# Varying a nanobody against folylpolyglutamate synthase/dihydropteroate synthase

The target was folylpolyglutamate synthase/dihydropteroate synthase from Pseudomonadota, possibly one domain of it.

Target sequence: MAPKNNPLKLNPLQLRTLTILQGLASIPGTAVQEPNGEITIVQFPQPHGDHFHLGNAVVATKDTTGLFNEAVWNALARKGLARTDWPHRITLTIDGLQYNTGLAGEIFHASGH

Starting nanobody, numbered sequentially along the chain: EVQLVESGGGLVQPGGSLRLSCAASGFTFSEYQMSWVRQAPGKGLEWIGRIFFFGHAYYNPSLKSLVTISRDNSKNTLYLQMNSLRAEDTATYYCARVRDYNGRKLMIGLEGIDYWGQGTTVTVSS

A model of the two together, with the target as the first chain:
Amino acid sequence: MAPKNNPLKLNPLQLRTLTILQGLASIPGTAVQEPNGEITIVQFPQPHGDHFHLGNAVVATKDTTGLFNEAVWNALARKGLARTDWPHRITLTIDGLQYNTGLAGEIFHASGH
Amino acid sequence: EVQLVESGGGLVQPGGSLRLSCAASGFTFSEYQMSWVRQAPGKGLEWIGRIFFFGHAYYNPSLKSLVTISRDNSKNTLYLQMNSLRAEDTATYYCARVRDYNGRKLMIGLEGIDYWGQGTTVTVSS
Repeated sequence: MAPKNNPLKLNPLQLRTLTILQGLASIPGTAVQEPNGEITIVQFPQPHGDHFHLGNAVVATKDTTGLFNEAVWNALARKGLARTDWPHRITLTIDGLQYNTGLAGEIFHASGH
Repeated sequence: EVQLVESGGGLVQPGGSLRLSCAASGFTFSEYQMSWVRQAPGKGLEWIGRIFFFGHAYYNPSLKSLVTISRDNSKNTLYLQMNSLRAEDTATYYCARVRDYNGRKLMIGLEGIDYWGQGTTVTVSS
């Protein structure tokens, strides 16, 4: 299902990638909160098989391709949702943290289901 | 219809701890930022904090060391953990939903709240 609103007109790959970055921002050890409230992702997950774990959730490996795509990082930055230092780190801005992609339920699945 | 129902309030002694819950229904909980707000008797609203979709939270700086906001998206439930309670923490505590991002930066505080619960009362008294 498309996002409820999508006021910045992110394409599907950008929406999925932002959703996963928001999830990473919430996991201890994968992210650092900056003094200004922005959150820098410092550790990206390693897949095993066709999925990987993100806290108590599971994400399909096929949904993660944008995490390693420079054009996606640049698009998020142009739209004010991230600041980037490709390929080393990406920081979610306050706008990036609060952008409702509508994809959380599609991308994140409870472990053991 | 959107419903937010707080629970867990009551009488607690100074120095004690309390965990409030907010049961959400009528919307896709995991897609919304949520907030806690309190109102002491005779005072205005005081924003406690905001929690993003996946559990990262921002707090009112004056309360940051005393509260922890969490959420369980699988149970459609928002939580407020309060520690080292003082008499001045006596208040009605409200669960609140934050509206969808609309292309304008939503700042911390009370901005963007579109639905409120009925509140649960916490009394801190010796």

All structures and binding outcomes here are computed predictions, and none was measured in an experiment.

## Q33V + L106K

Combining Q33V in CDR1 with L106K in CDR3 sent computed binding sharply up. Val33 rested against the target's Gln98, as the glutamine had. Leu106 had also touched Gln98 and made a backbone hydrogen bond to it, whereas Lys106 found no lasting partner. Among other shifts, the binder's Arg50 gained a hydrogen bond to Gln98. Neither substitution could be credited alone, and both entered the working design.

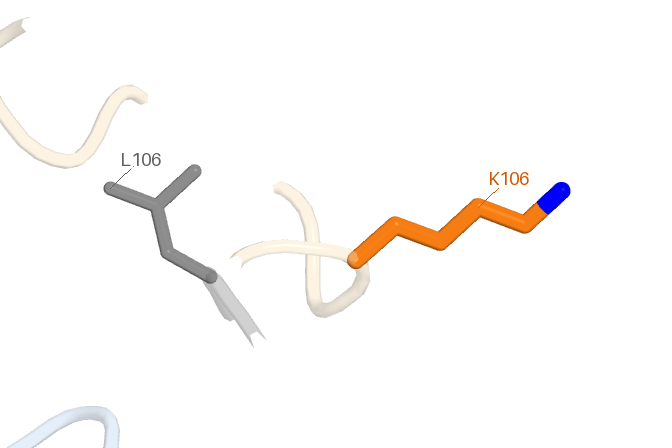
L106K, with the old binder laid onto the new pose, the old side chain gray and the new one orange; target residues, blue in close-ups, are too distant to appear. Throughout, dashed lines are the polar contacts of just the one model drawn; the text counts only contacts that most of the models share.

## Y58K

Y58K in CDR2 gave a poorer predicted binder. The tyrosine had lain against the target's Asn36 and Gly37, while lysine offered a hydrogen bond to the Asn36 backbone. A flat ring probably covered this patch better than a flexible chain, and Tyr58 stayed.

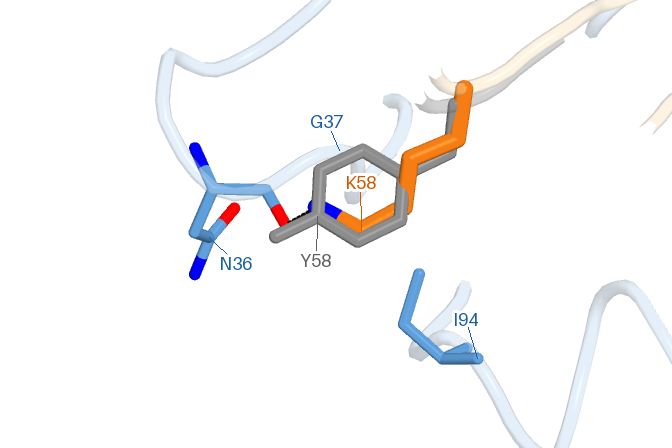
Y58K beside the target's Asn36, Gly37 and Ile94.

## R99K + Y101K

The CDR3 pair R99K + Y101K came out far behind in the prediction. The binder could no longer be placed reliably on the target. Its Arg99 had made no consistent contact, but Tyr101 had hydrogen-bonded to the target's Asp95 and pressed against Asp95, Gln98 and Tyr99. That made the lost ring the likelier cause, though the pair left this unproven.

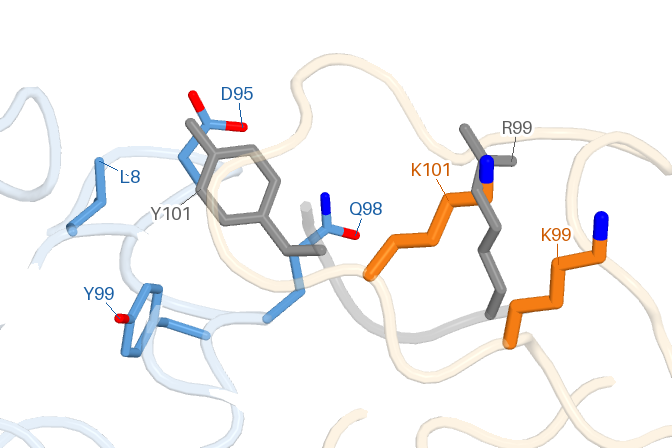
R99K + Y101K with the target's Leu8, Asp95, Gln98 and Tyr99.

## V33W + D100F

V33W in CDR1 and D100F in CDR3 were together predicted to weaken binding greatly, leaving no trustworthy model of the complex. Val33 had fitted against the target's Gln98, and Asp100 had formed a salt bridge with the target's Lys4. Crowding by the large rings, loss of the charge pair, or both could have been responsible.

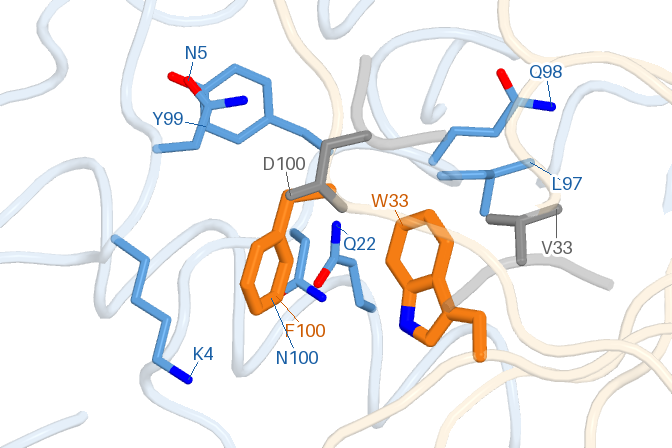
V33W + D100F among target residues including Lys4, Gln98 and Asn100.

## Y32W + F53H

With Y32W in CDR1 and F53H in CDR2, computed binding fell steeply, and the binder's position became uncertain. Tyr32 had hydrogen-bonded to the target's Lys4, while Phe53 had covered the target's Gln98, Tyr99 and Asn100. Tryptophan added bulk and histidine brought a smaller, more polar ring, so simply remaining aromatic at both positions was apparently not enough.

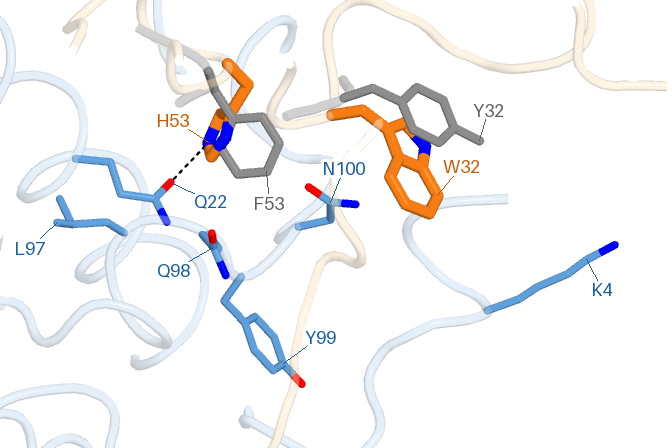
Y32W + F53H near the target's Lys4, Gln98, Tyr99 and Asn100.

## Y32E

The variant carrying Y32E alone was expected to be a much weaker binder. Glutamate might have seemed a natural partner for the target's Lys4, to which Tyr32 had hydrogen-bonded, yet no convincing complex emerged. The ring may have helped to shape the binder's own loops, something the target contacts could not show.

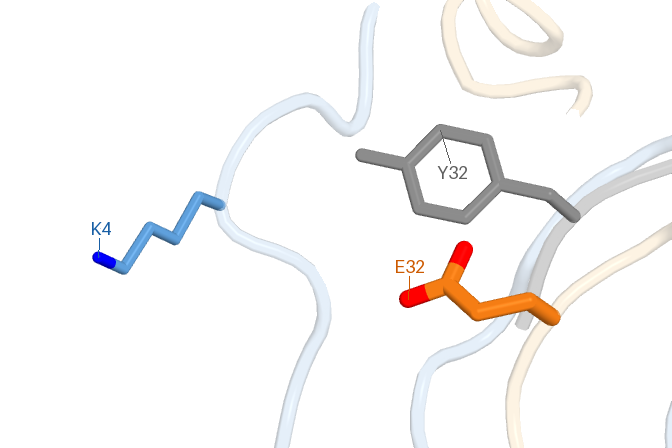
Y32E next to the target's Lys4.

## F53Y + G103L

Pairing F53Y in CDR2 with G103L in CDR3 lowered computed binding. Tyr53 kept the phenylalanine's contacts and added a hydrogen bond to the backbone of the target's Gln98. Leu103 reached the target's Asn5, where glycine had only grazed Pro7 and Leu8. However, the binder's Tyr32 and Val33 lost their contacts, so the additions seemed to come at a cost to the fit elsewhere.

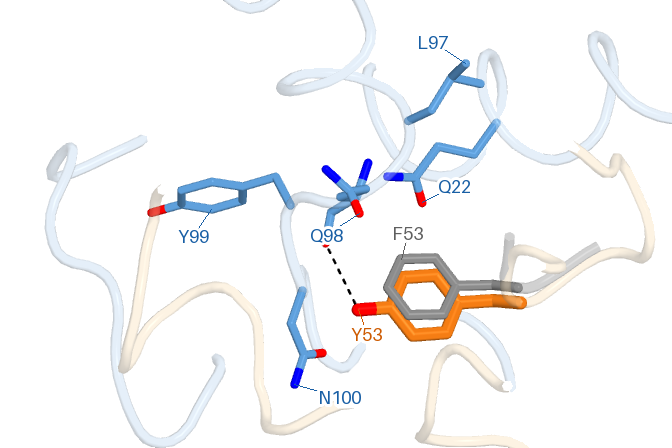
F53Y with the target's Gln22 and Leu97 through Asn100.

## Y101N

Y101N in CDR3 came out behind in the prediction. Asparagine merely brushed the target's Asn5, giving up the tyrosine's hold on Asp95, Gln98 and Tyr99. The binder's neighbouring Asn102 picked up contacts with the target's Asn5 and Pro7, but these apparently could not replace a broad aromatic surface.

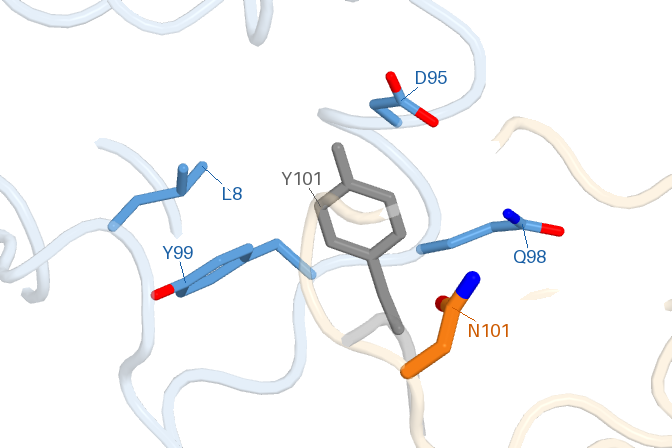
Y101N beside the target's Leu8, Asp95, Gln98 and Tyr99.

## D100P + K106E

D100P + K106E, both in CDR3, made a better predicted binder. Pro100 gave up the salt bridge to the target's Lys4, while Glu106 made a backbone hydrogen bond to the target's Asp95 that lysine had lacked. The binder's Tyr101 gained contacts with the target's Asn5 and Pro7, losing its hydrogen bond to Asp95 and its contact with Gln98. The binder's Tyr32 also let go of Lys4.

Proline may have stiffened the loop in a useful shape, but its effect could not be separated from the charge reversal. Both substitutions joined the working design.

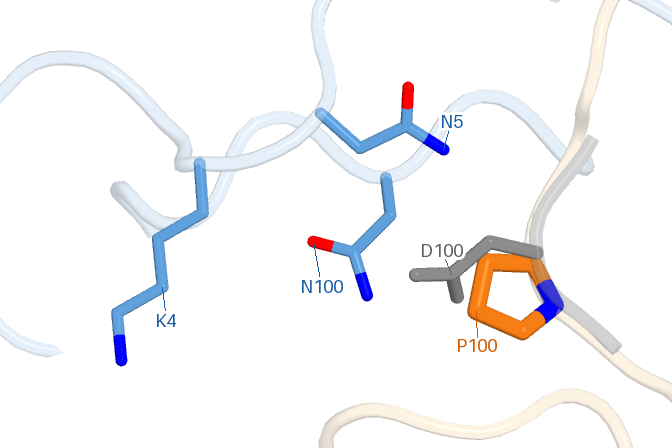
D100P near the target's Lys4, Asn5 and Asn100.

## F54L + Y101L

Computed binding dropped a long way with F54L in CDR2 plus Y101L in CDR3. Phe54 had nestled among the target's Gln22, Gly23, Ala104 and Phe108, with a backbone hydrogen bond to Ser26. Leucine retained only Gln22 and Phe108. At binder position 101, contacts spanning the target's Asn5, Pro7, Leu8, Asp95 and Tyr99 gave way to packing against Gln98. Both leucines were hydrophobic, but they seemed to lack the reach of the rings.

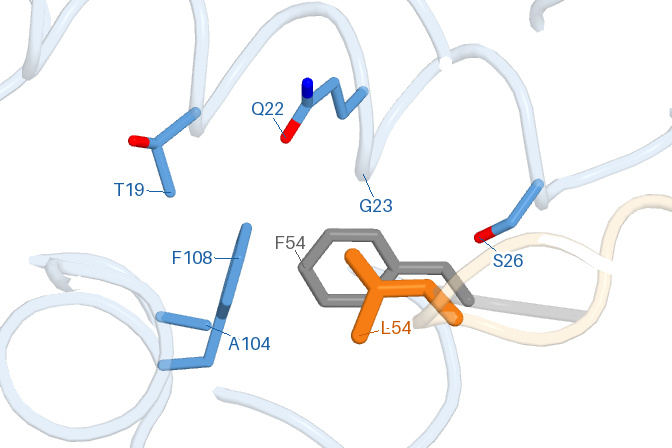
F54L among the target's Gln22, Gly23, Ser26, Ala104 and Phe108.

## H56N

H56N in CDR2 was predicted to strengthen binding. Histidine had leaned on the target's Ile39. Asparagine kept that contact, added Ser26 and hydrogen-bonded to the backbone of Ala25, suggesting that a compact amide suited this stretch of target helix. Although the binder's Tyr101 lost its backbone hydrogen bond to the target's Asn5, the variant became the working design.

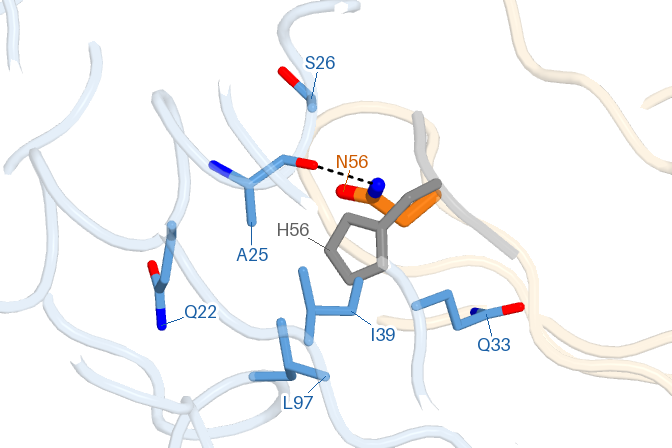
H56N with target residues including Ala25, Ser26 and Ile39.

## F54T

F54T in CDR2 produced a far poorer predicted binder. Threonine touched only the target's Gln22, abandoning Gly23, Ala104 and Phe108, and the binder's Asn56 slipped away from the target's Ser26. This single substitution suggested that the site needed a large nonpolar side chain to fill it.

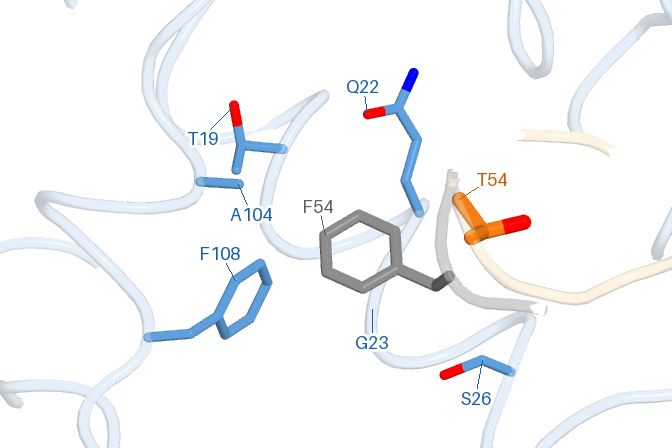
F54T beside the target's Gln22, Gly23, Ala104 and Phe108.

## N56H + Y101R

Restoring histidine in CDR2 with N56H, alongside Y101R in CDR3, put the variant far behind in the prediction, with no dependable placement. The substitutions removed both the amide that had bonded to the target's Ala25 and the ring that had met its Pro7, Leu8, Asp95 and Tyr99. Histidine had been compatible with a complex earlier, which pointed toward arginine as the larger problem.

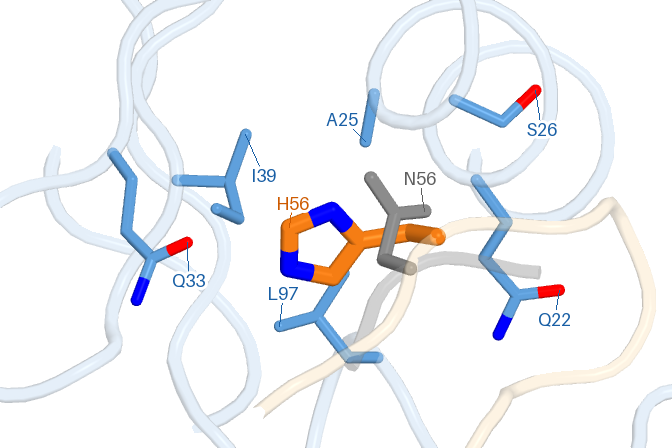
N56H near the target's Ala25, Ser26 and Ile39.

## N102S

Computed binding went down with N102S in CDR3. Asparagine and serine both only skimmed the target's Pro7, so the contacts did not explain the difference.

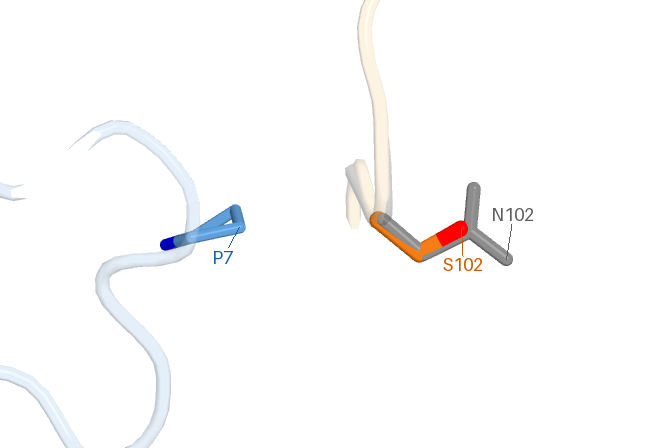
N102S next to the target's Pro7.

## F52P

F52P in CDR2 was expected to give a much weaker binder, and the model found no reliable way to seat it. Phe52 had lain against Leu97 and Gln98 on a target helix. Proline removed that ring and, by constraining the backbone, may also have disturbed the binder's adjacent Phe53 and Phe54.

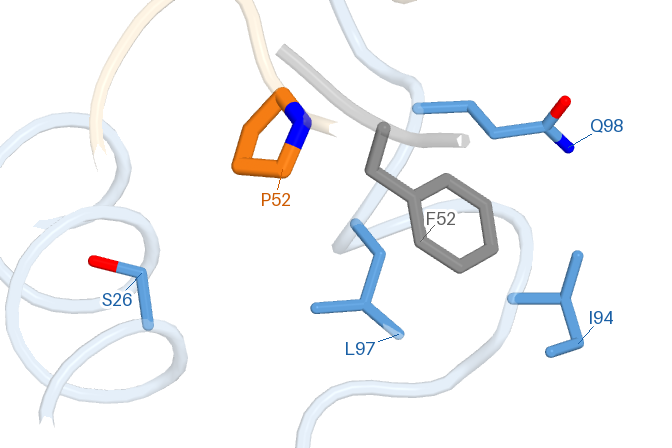
F52P with the target's Ser26, Ile94, Leu97 and Gln98.

## M107L

M107L in CDR3 was predicted to weaken binding. Met107 had made a backbone hydrogen bond to the target's Gln98, whereas leucine held no persistent contact. Since leucine has the same backbone groups, its branched side chain probably altered how the loop sat.

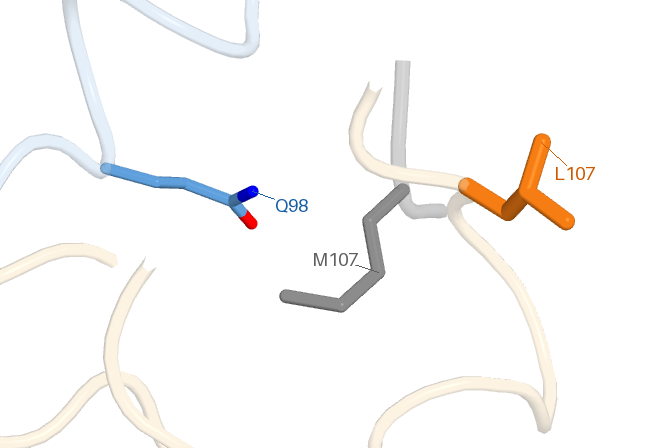
M107L beside the target's Gln98.

## F54E + A57Q

The CDR2 pair F54E + A57Q sent computed binding far down and left the complex poorly defined. Phe54 had occupied the site by the target's Ala104 and Phe108, and Ala57 had made a backbone hydrogen bond to the target's Gln33. Burying a charge in place of the ring was probably costly, although A57Q could have contributed.

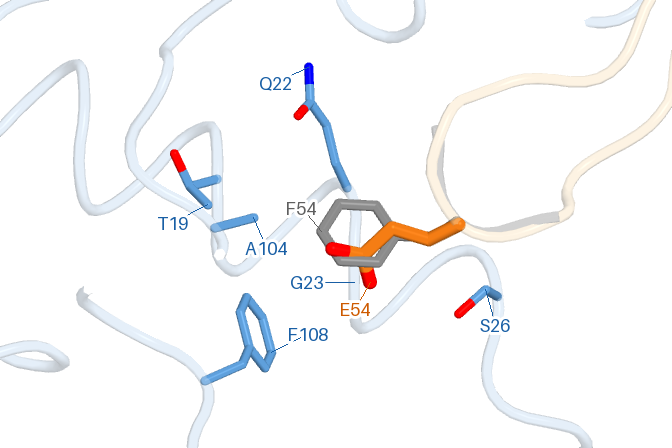
F54E, laid onto the earlier design's pose, among the target's Gln22, Gly23, Ala104 and Phe108.

## N56E + N102R

N56E in CDR2 with N102R in CDR3 yielded a much poorer predicted binder. Glu56 still touched the target's Ile39 but lost Ala25 and Ser26, while Arg102, like the asparagine, made only glancing contact. The binder shifted, separating its Met107 and Ile108 from the target's Gln98 and Ile94. Charged glutamate cannot donate a side-chain hydrogen bond as asparagine can, which may have been part of the cause.

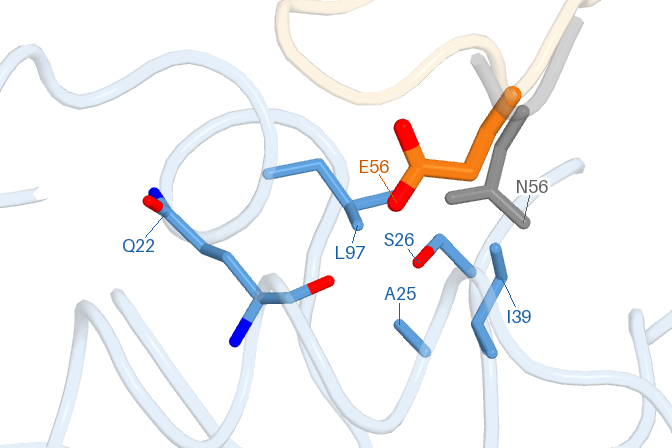
N56E with the target's Ala25, Ser26 and Ile39.

## F54R

F54R in CDR2 came out far behind in the prediction, without a credible bound arrangement. Arginine was large, but its flexible, charged side chain was presumably a poor match for the space the ring had filled between the target's Gln22, Gly23, Ala104 and Phe108.

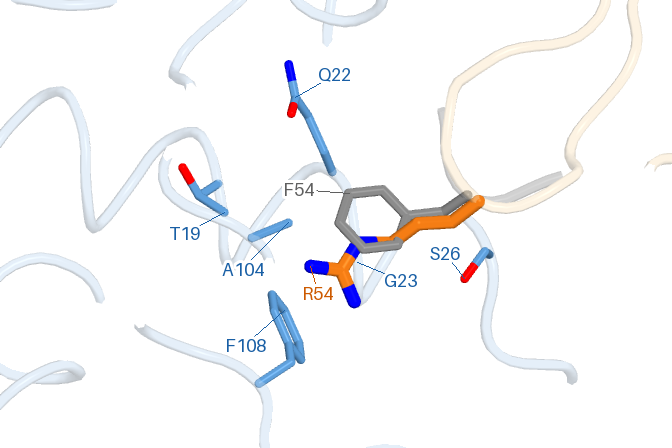
F54R, laid onto the earlier design's pose, near the target's Gln22, Gly23, Ala104 and Phe108.

## The final design and what the target favored

The best design carried Q33V + H56N + D100P + L106E, with position 106 having passed through lysine. It was a far better predicted binder than the start, and its interface was modelled with confidence.

Final sequence: EVQLVESGGGLVQPGGSLRLSCAASGFTFSEYVMSWVRQAPGKGLEWIGRIFFFGNAYYNPSLKSLVTISRDNSKNTLYLQMNSLRAEDTATYYCARVRPYNGRKEMIGLEGIDYWGQGTTVTVSS

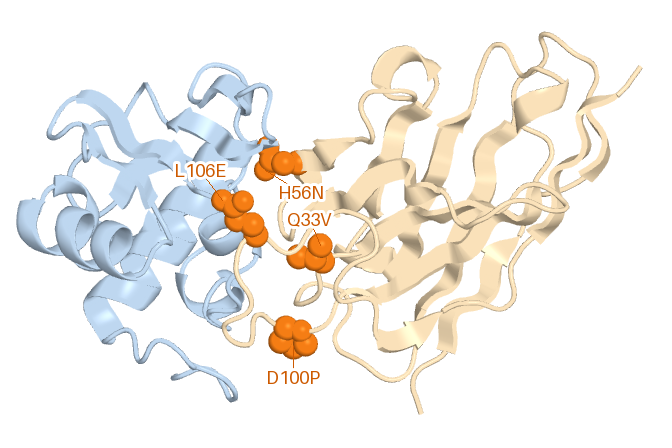
The final complex, with the target pale blue, the binder pale orange and side chains that differ from the start as orange spheres.

The predictions favored an interface carried by aromatic rings. The binder's Phe52 and Phe53 covered the target from Leu97 to Asn100, Phe54 filled the site by the target's Gly23, Ala104 and Phe108, and Tyr58 lay over the target's Asn36 and Gly37. In CDR3, Tyr101 spanned the target's Pro7, Leu8, Asp95 and Tyr99.

Around these rings, the predictions preferred a small neutral amide at binder position 56, with asparagine retained at 102 and methionine at 107. The target's Gln98 was a hub, met by the binder's Val33, Arg50, Phe52, Phe53 and Met107. Val33, Pro100 and Glu106 were supported only as members of paired substitutions, and Glu106 sat close to a like charge, the target's Glu38.

The clearest things to avoid were smaller or charged replacements for the binder's Phe54 and Tyr101, proline at 52, glutamate at 32 and lysine at 58. An added hydrogen bond did not reliably raise computed binding, and the predictions favored one most clearly where the existing packing was preserved.